# Fitting a nanobody to a putative Se/S carrier protein

How do you cover a hydrophobic patch while satisfying the carboxylates right beside it? That is the problem at our site, where proline, valine, leucine and tryptophan lie next to aspartate and glutamate. The target is a putative Se/S carrier protein-like domain-containing protein from Actinomycetota, and the binder is a nanobody.

Here is the target: MREPTVPYVVYGFGSTHDALVGERTLLEADVTTVTIPTPKGIGGLCGISLRVPWLEGADADVALLRAGCRWTARIEMLDF

And here is the starting nanobody: EVQLVESGGGLVQAGGSLRLSCVASGIISIRATLAWYRQPPGNERDWVATIFRGSTKYADSVKGRFTVSRDNAKNTLYLQMNSLEPEDTATYYCWDERQRIWGQGTLVTVSS

Here is the predicted structure of the unmutated complex.
């Protein structure tokens, strides 16, 4: 059984501070980043999340890890 | 500033092929993620394919039949569609993830 392939990765954070640091980190790394309301069903505490095109996800992962910016959730989703 | 214009749509018989083009009126970042979406009549817009630099990703429904590519020198995104099925009938749109802009769309009709 195959599920639809999703074109985005969403990073959720435990605090607004971490989300804002994450946003700055990704923008400075030239990763396409959109700040969105946290999708339902994510266990994160913060109301904002960062959406990145799926194909840029590896670049985003590297940038966030190098900056010590830990996400609480990382999910793949389709979004318009 | 930047506008995206799709072309290459038309009427084709099942099993046929078409190549769609999406030309940008301005400079698209080499680091832009570009995508094709389609909207079947009476339905919502569905993701089809994405390209970022040399990497591609496809929806399961088109994998193996459609190929996305880009020519950075021409500011053009392509979608090669082979083995077309009536279910591929839709208006096809290109999308720039960085600029968050849509093209106007090009209609593809696949007849049996």
């Amino acid at each position: 059984m195959r599920e639809p392939t999703v074109p985005y990765v969403v990073y959720g954070f435990g605090s607004t501070h971490d989300a804002l640091v994450g946003e700055r980190t990704l923008l400075e790394a030239d990763v396409t980043t959109v700040t969105i309301p946290t999708p339902k069903g994510i266990g994160g505490l913060c109301g904002i999340s960062l959406r990145v095109p799926w194909l840029e996800g590896a670049d985003a992962d590297v940038a966030l890890l190098r900056a010590g910016c830990r996400w609480t959730a990382r999910i793949e989703m389709l979004d318009f | 500033e930047v506008q995206l214009v799709e072309s290459g749509g038309g009427l084709v018989q099942a099993g046929g092929s078409l190549r769609l083009s999406c030309v940008a009126s301005g400079i698209i970042s080499i680091r832009a993620t570009l995508a094709w979406y389609r909207q079947p009549p009476g339905n919502e817009r569905d993701w089809v394919a994405t390209i970022f630099r040399g990497s591609t990703k496809y929806a399961d429904s088109v994998k193996g039949r459609f190929t996305v590519s880009r020519d950075n020198a021409k500011n053009t995104l392509y979608l090669q569609m082979n083995s077309l099925e009536p279910e591929d009938t839709a208006t096809y749109y290109c999308w720039d993830e960085r600029q968050r802009i849509w093209g106007q769309g090009t209609l593809v009709t696949v007849s049996s």

Every structure, and every verdict on whether a mutation strengthens, weakens or maintains binding, is computed rather than measured. Numbering runs sequentially along each chain, without an antibody scheme.

At the outset, the binder's CDR1 reaches target Asp30, Glu56 and Asp59, and its CDR2 gathers around target Leu55 on a helix. CDR3 also meets target Asp30, while the framework touches the target's N-terminal stretch. Each round mutates the template, our best nanobody so far. Residues belong to the binder unless I assign them to the target.

Round 1. We begin in CDR3 with Glu97Leu. The glutamate hydrogen-bonds to target Tyr8 and rests against target Pro53. Predicted binding is about the same, and the template stays. Leucine keeps only the proline contact, while a shifted pose brings framework Tyr37 onto target Pro4 and Thr5, perhaps offsetting the lost hydrogen bond.

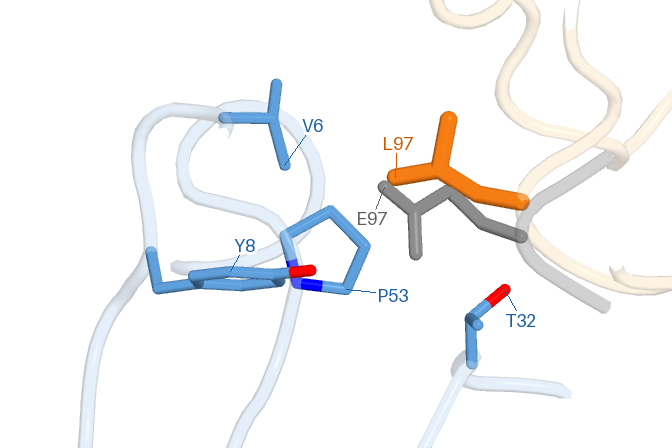
Glu97Leu is shown near target Tyr8 and Pro53, with the old side chain gray, the new one orange and target residues blue. Each close-up shows one of several predicted models, with close polar atoms joined by dashes; the text counts only contacts that most of the models share.

Round 2. Next come Thr33Glu and Lys57Glu. Thr33, in CDR1, touches target Pro53 and hydrogen-bonds to target Glu56; Lys57, in CDR2, lies against target Thr5, Trp54 and Leu55. Predicted binding is far weaker, and no reliable pose emerges. Adding two carboxylates near an acidic surface plausibly causes repulsion.

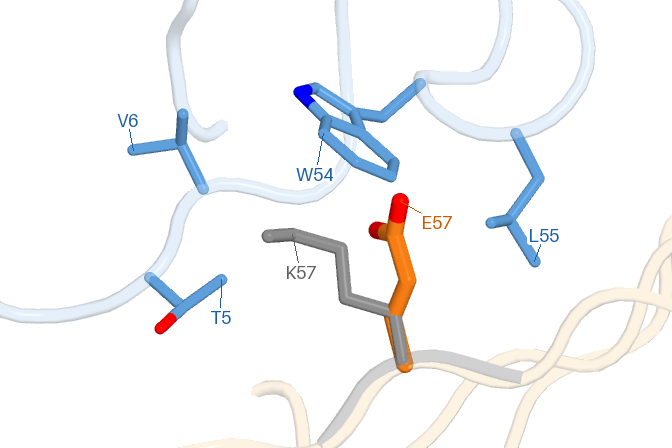
Lys57Glu is laid onto the template's pose beside target Thr5, Trp54 and Leu55.

Round 3. Now consider Arg31Glu with Arg100His. In CDR1, Arg31 forms salt bridges with target Asp30 and Asp59; in CDR3, Arg100 touches target Val34, close to the like charge of target Arg51. The pair leaves predicted binding much weaker, with no dependable placement. I suspect the charge reversal facing two aspartates, though the mutations are not separated here.

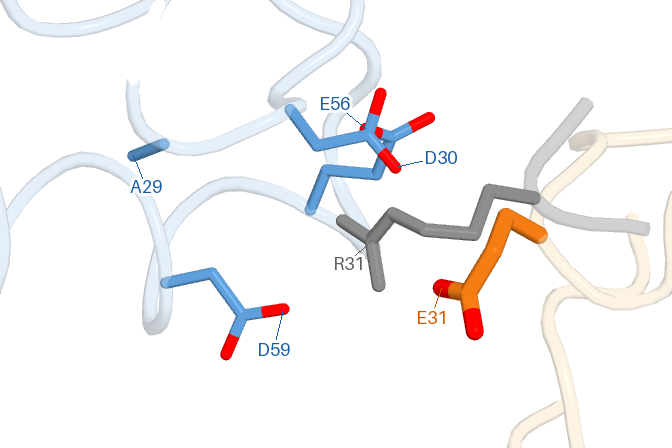
Arg31Glu appears with target Asp30, Glu56 and Asp59.

Round 4. Thr33Arg replaces the threonine at target Pro53 and Glu56, and Phe52Pro replaces a CDR2 ring lying on target Leu55 and Glu56. The result is far weaker predicted binding. Without a trustworthy pose we can only infer a cause: arginine may crowd a small space, and proline may distort CDR2.

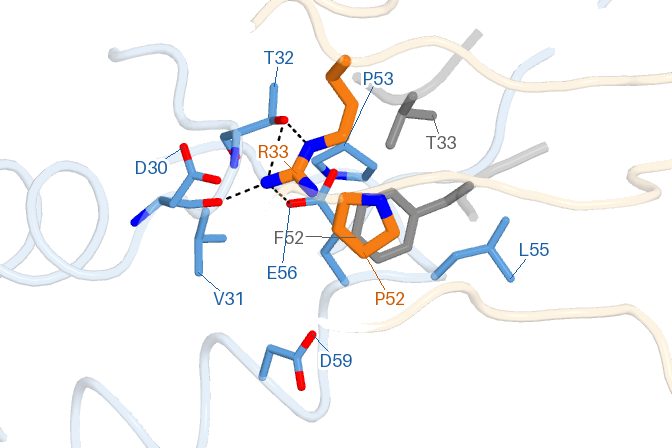
Thr33Arg and Phe52Pro are drawn with target Pro53, Leu55 and Glu56.

Round 5. We try Thr50Met and Arg100Lys. Thr50, in CDR2, touches target Leu55, and Arg100 sits by target Val34 and Arg51. Predicted binding is stronger, so both mutations enter the template. Methionine reaches target Pro7 as well as Leu55, while the lysine only grazes target Thr32 and Val34. A longer, flexible nonpolar side chain probably fills the patch better, although either mutation could contribute.

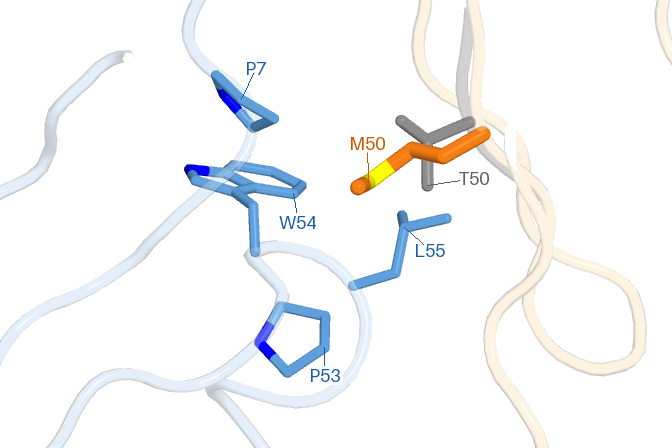
Thr50Met is shown among target Pro7, Pro53, Trp54 and Leu55.

Round 6. Arg31Gly removes a side chain that, in this template, leans on target Asp30 and forms a salt bridge with it. Binding is predicted to be weaker. Glycine scarcely reaches the target, the pose moves, and Trp47, Lys57 and Asp60 lose contacts with target Thr5 or Val6. The salt bridge may therefore help orient the whole nanobody.

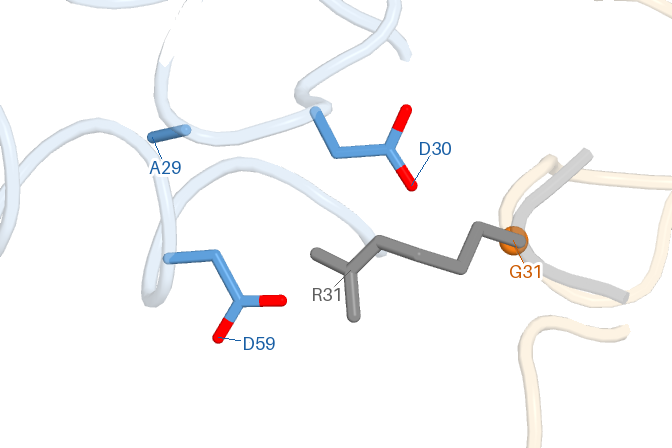
Arg31Gly appears beside target Ala29, Asp30 and Asp59.

Round 7. Thr56Phe and Glu97Tyr introduce two aromatic rings. Thr56, in CDR2, just brushes target Leu55, while Glu97 meets target Tyr8 and Pro53. Predicted binding comes out far weaker, and the complex has no convincing arrangement. Either ring might be too bulky for its place.

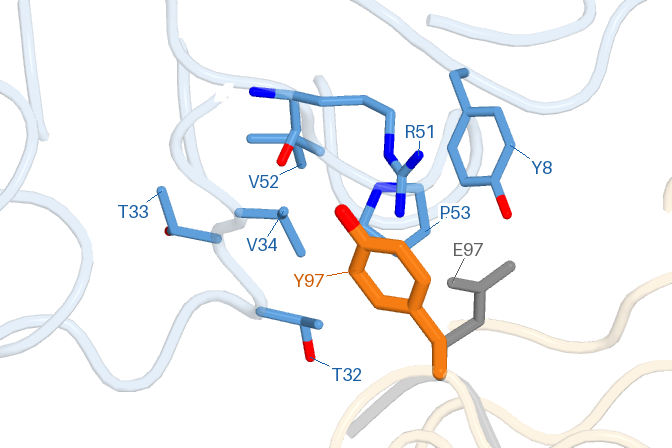
Glu97Tyr is laid onto the template's pose near target Tyr8, Arg51 and Pro53.

Round 8. Take Thr33Val with Arg98Thr. Thr33 hydrogen-bonds to target Glu56. Arg98, in CDR3, forms a salt bridge with target Asp30 and hydrogen-bonds to that residue's backbone and to target Thr32. We get much weaker predicted binding and no reliable pose. Valine lacks the hydroxyl, and threonine lacks arginine's reach and charge, so two polar anchors probably disappear together.

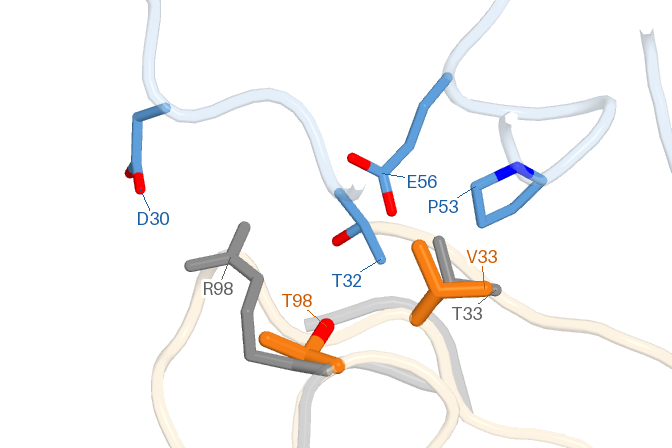
Arg98Thr and Thr33Val are laid onto the template's pose with target Asp30, Thr32, Pro53 and Glu56.

Round 9. Glu97Gln turns the carboxylate at target Tyr8 and Pro53 into an amide of similar size. Predicted binding is far weaker, with no credible pose. The contacts do not explain this, since leucine also removes the charge and is tolerated.

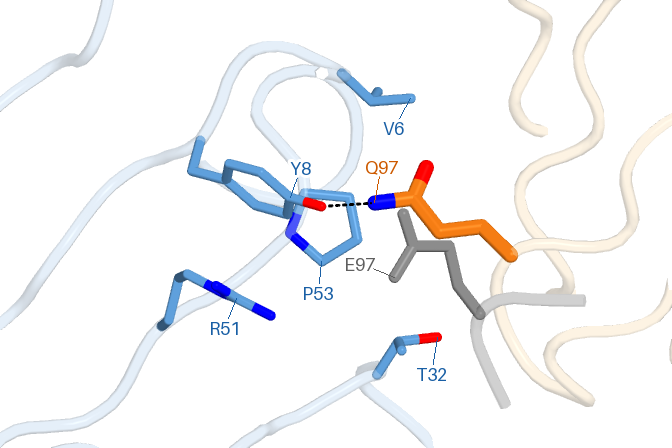
Glu97Gln is drawn with target Tyr8, Arg51 and Pro53.

Round 10. Thr33Ser and Arg98Lys revisit the threonine at target Glu56 and the arginine at target Asp30 and Thr32. Together they make predicted binding weaker. Serine retains threonine's contacts, and lysine keeps the salt bridge and the bond to target Thr32, but misses the backbone of target Asp30. That suggests a role for arginine's branched group of hydrogen-bond donors, though threonine's methyl may matter too.

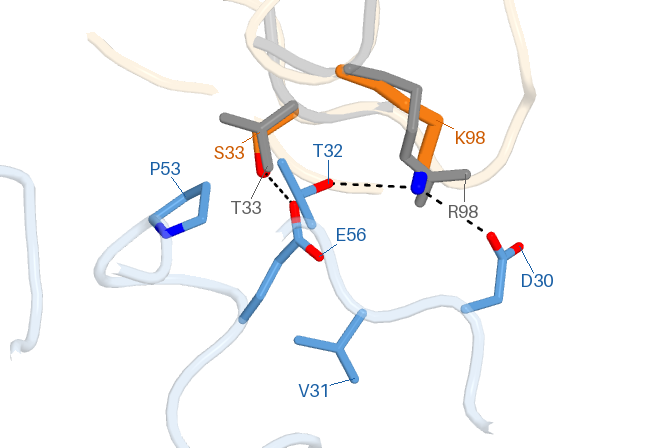
Arg98Lys and Thr33Ser appear with target Asp30, Thr32, Pro53 and Glu56.

Round 11. Here Arg31Gly is paired with Phe52Ser. The arginine pairs with target Asp30, and the ring covers target Leu55 and Glu56. Predicted binding becomes far weaker. Glycine makes only glancing contact, serine touches just target Leu55, and the pose shifts, drawing Trp47 off target Thr5 and Val6. The drop exceeds that for Arg31Gly alone, so the ring's broad surface probably contributes.

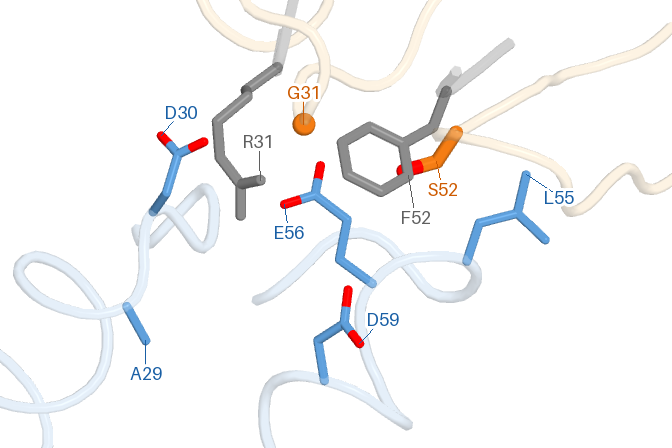
Arg31Gly and Phe52Ser are shown with target Asp30, Leu55, Glu56 and Asp59.

Round 12. Within CDR2 we make Phe52Tyr and Lys57Leu, changing the ring on target Leu55 and Glu56 and the lysine along target Thr5, Trp54 and Leu55. Predicted binding is stronger, and both are carried forward. Tyrosine preserves the ring's contacts and adds a hydrogen bond to target Asp59, while leucine settles against target Pro7 and Trp54. The pose shifts: Tyr37 gains a hydrogen bond to the target backbone, while Asp60 and Glu97 lose theirs to target Thr5 and Tyr8. The benefit may come from the hydroxyl, the nonpolar packing or both.

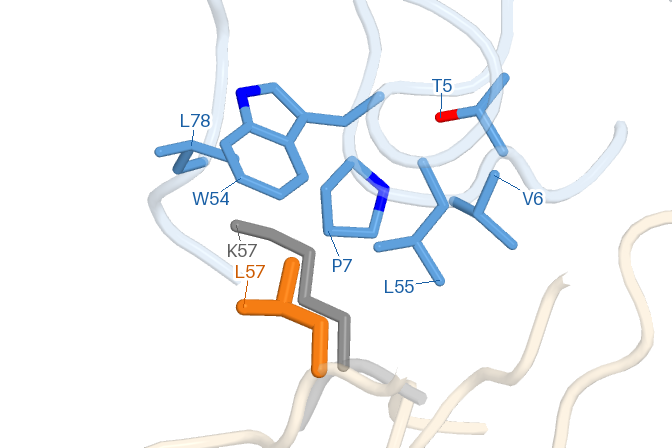
Lys57Leu is drawn among target Thr5, Pro7, Trp54 and Leu55.

Round 13. Trp95Arg replaces a CDR3 ring resting on target Pro4. The outcome is stronger predicted binding, and this becomes the template. The arginine itself hardly touches that proline, but framework Arg45 now does, and Tyr37 lies against target Thr5 and Val6, giving up its bond to the former's backbone. Lys100 also no longer sits close to target Arg51. Removing the bulky ring may let the neighbours fit better.

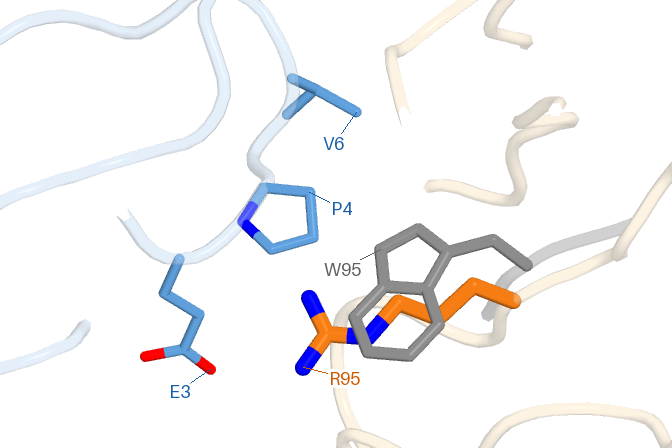
Trp95Arg appears beside target Glu3, Pro4 and Val6.

Round 14. Back in CDR2, we try Ser55Asp and Leu57Phe. The serine skims target Leu55, and the leucine now contacts target Pro7, Trp54 and Leu55. Modelled binding is much weaker, and no dependable pose is found. The added acid may be unwelcome near this surface, or the ring may overfill leucine's space.

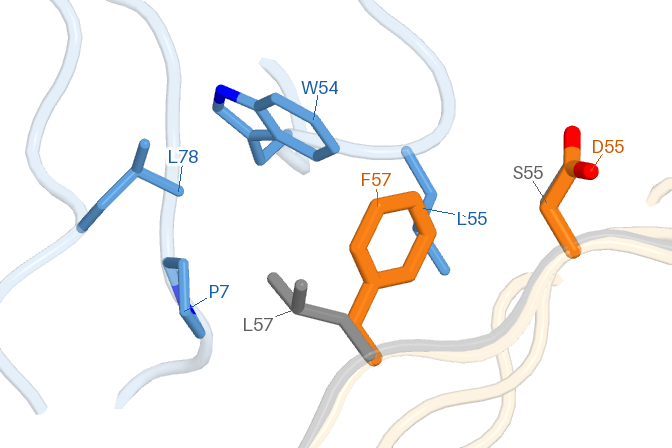
Leu57Phe and Ser55Asp are laid onto the template's pose near target Pro7, Trp54 and Leu55.

Round 15. Tyr52Arg puts a positive charge where the ring covers target Leu55 and Glu56 and hydrogen-bonds to target Asp59. Predicted binding is weaker. Arginine does form a salt bridge with that aspartate, but Leu57 loses target Leu55 and Arg98 loses target Thr32. Apparently the new charge pair does not repay the poorer fit elsewhere.

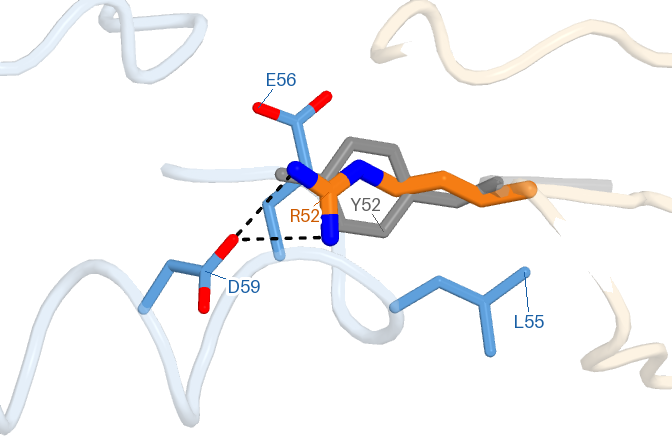
Tyr52Arg is shown with target Leu55, Glu56 and Asp59.

Round 16. Arg95Trp and Lys100Arg restore two starting residues, replacing side chains that lightly touch target Pro4 and Val34, respectively. Predicted binding turns far weaker. Arg100 gains a salt bridge with target Glu3 but approaches target Arg51, while the tryptophan only brushes target Pro4 and Arg45 loses its contact there. This fits the idea that the ring hinders its neighbours, with charge repulsion possibly adding to the cost.

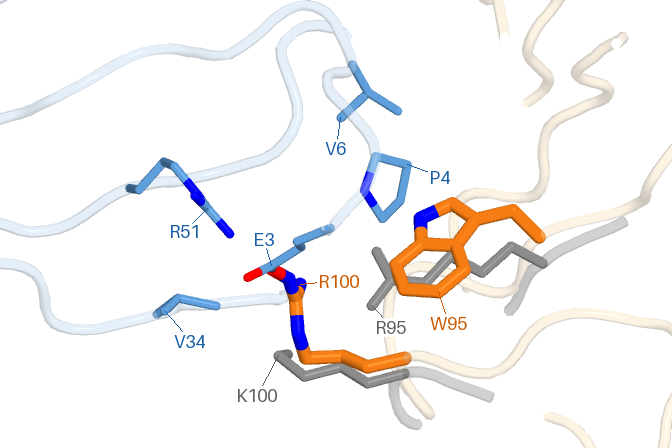
Lys100Arg and Arg95Trp appear with target Glu3, Pro4, Val34 and Arg51.

Round 17. Consider Thr33Asp with Met50Leu. The threonine meets target Pro53 and Glu56, and the methionine spans target Val6, Pro7 and Leu55. Binding is predicted to be far weaker, with no trustworthy pose. Aspartate probably repels target Glu56, and branched leucine may lack methionine's reach.

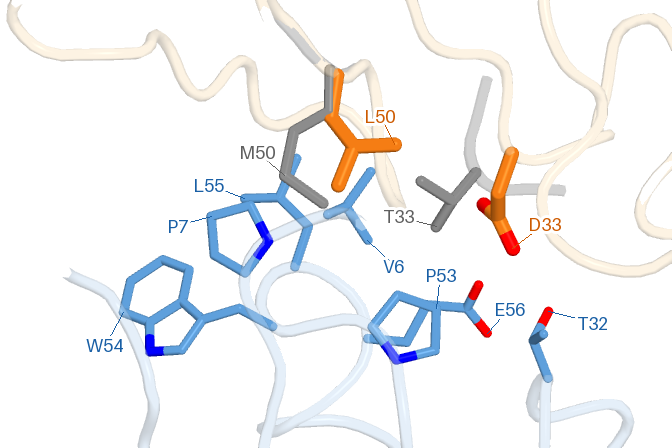
Met50Leu and Thr33Asp are laid onto the template's pose with target Val6, Pro7, Leu55 and Glu56.

The best design is thus the template from round 13, carrying Thr50Met, Phe52Tyr, Lys57Leu, Trp95Arg and Arg100Lys. Its predicted binding is far stronger than the starting nanobody's, and its interface is modelled with confidence.

Here is its sequence: EVQLVESGGGLVQAGGSLRLSCVASGIISIRATLAWYRQPPGNERDWVAMIYRGSTLYADSVKGRFTVSRDNAKNTLYLQMNSLEPEDTATYYCRDERQKIWGQGTLVTVSS

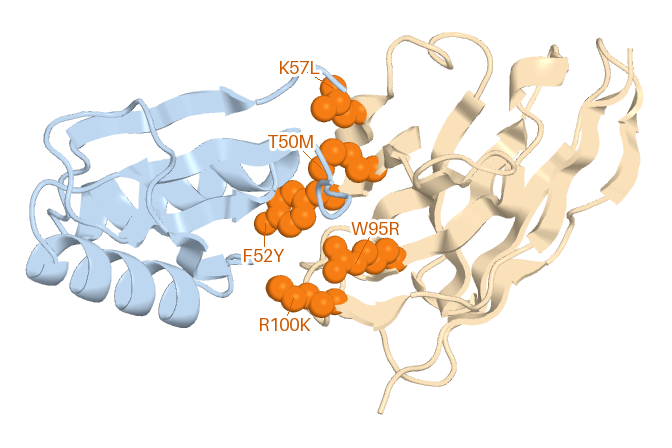
The whole final complex shows the target in pale blue and the binder in pale orange, with side chains that differ from the start as orange spheres.

So what does this target want? Over its Val6, Pro7, Trp54 and Leu55, the predictions favor nonpolar side chains such as the binder's Met50 and Leu57, along with a ring at 52, where tyrosine also reaches target Asp59. Remember that Met50, Tyr52 and Leu57 each arrive with a second mutation, so their individual shares are uncertain. Framework Tyr37, Arg45, Trp47 and Trp102 hold the target's N-terminal stretch, and nearby position 95 does better with arginine than tryptophan.

Along the acidic edge, the predictions favor arginines at 31 and 98 facing target Asp30, and a small hydroxyl-bearing residue, Thr33, facing target Glu56. Arg53 adds a salt bridge to target Asp59. They argue against glutamine at 97, against giving up the ring at 52 even for a salt bridge, and, on the evidence of paired mutations, against new acids in CDR1 or CDR2 and aromatic bulk at 56, 57 or 97.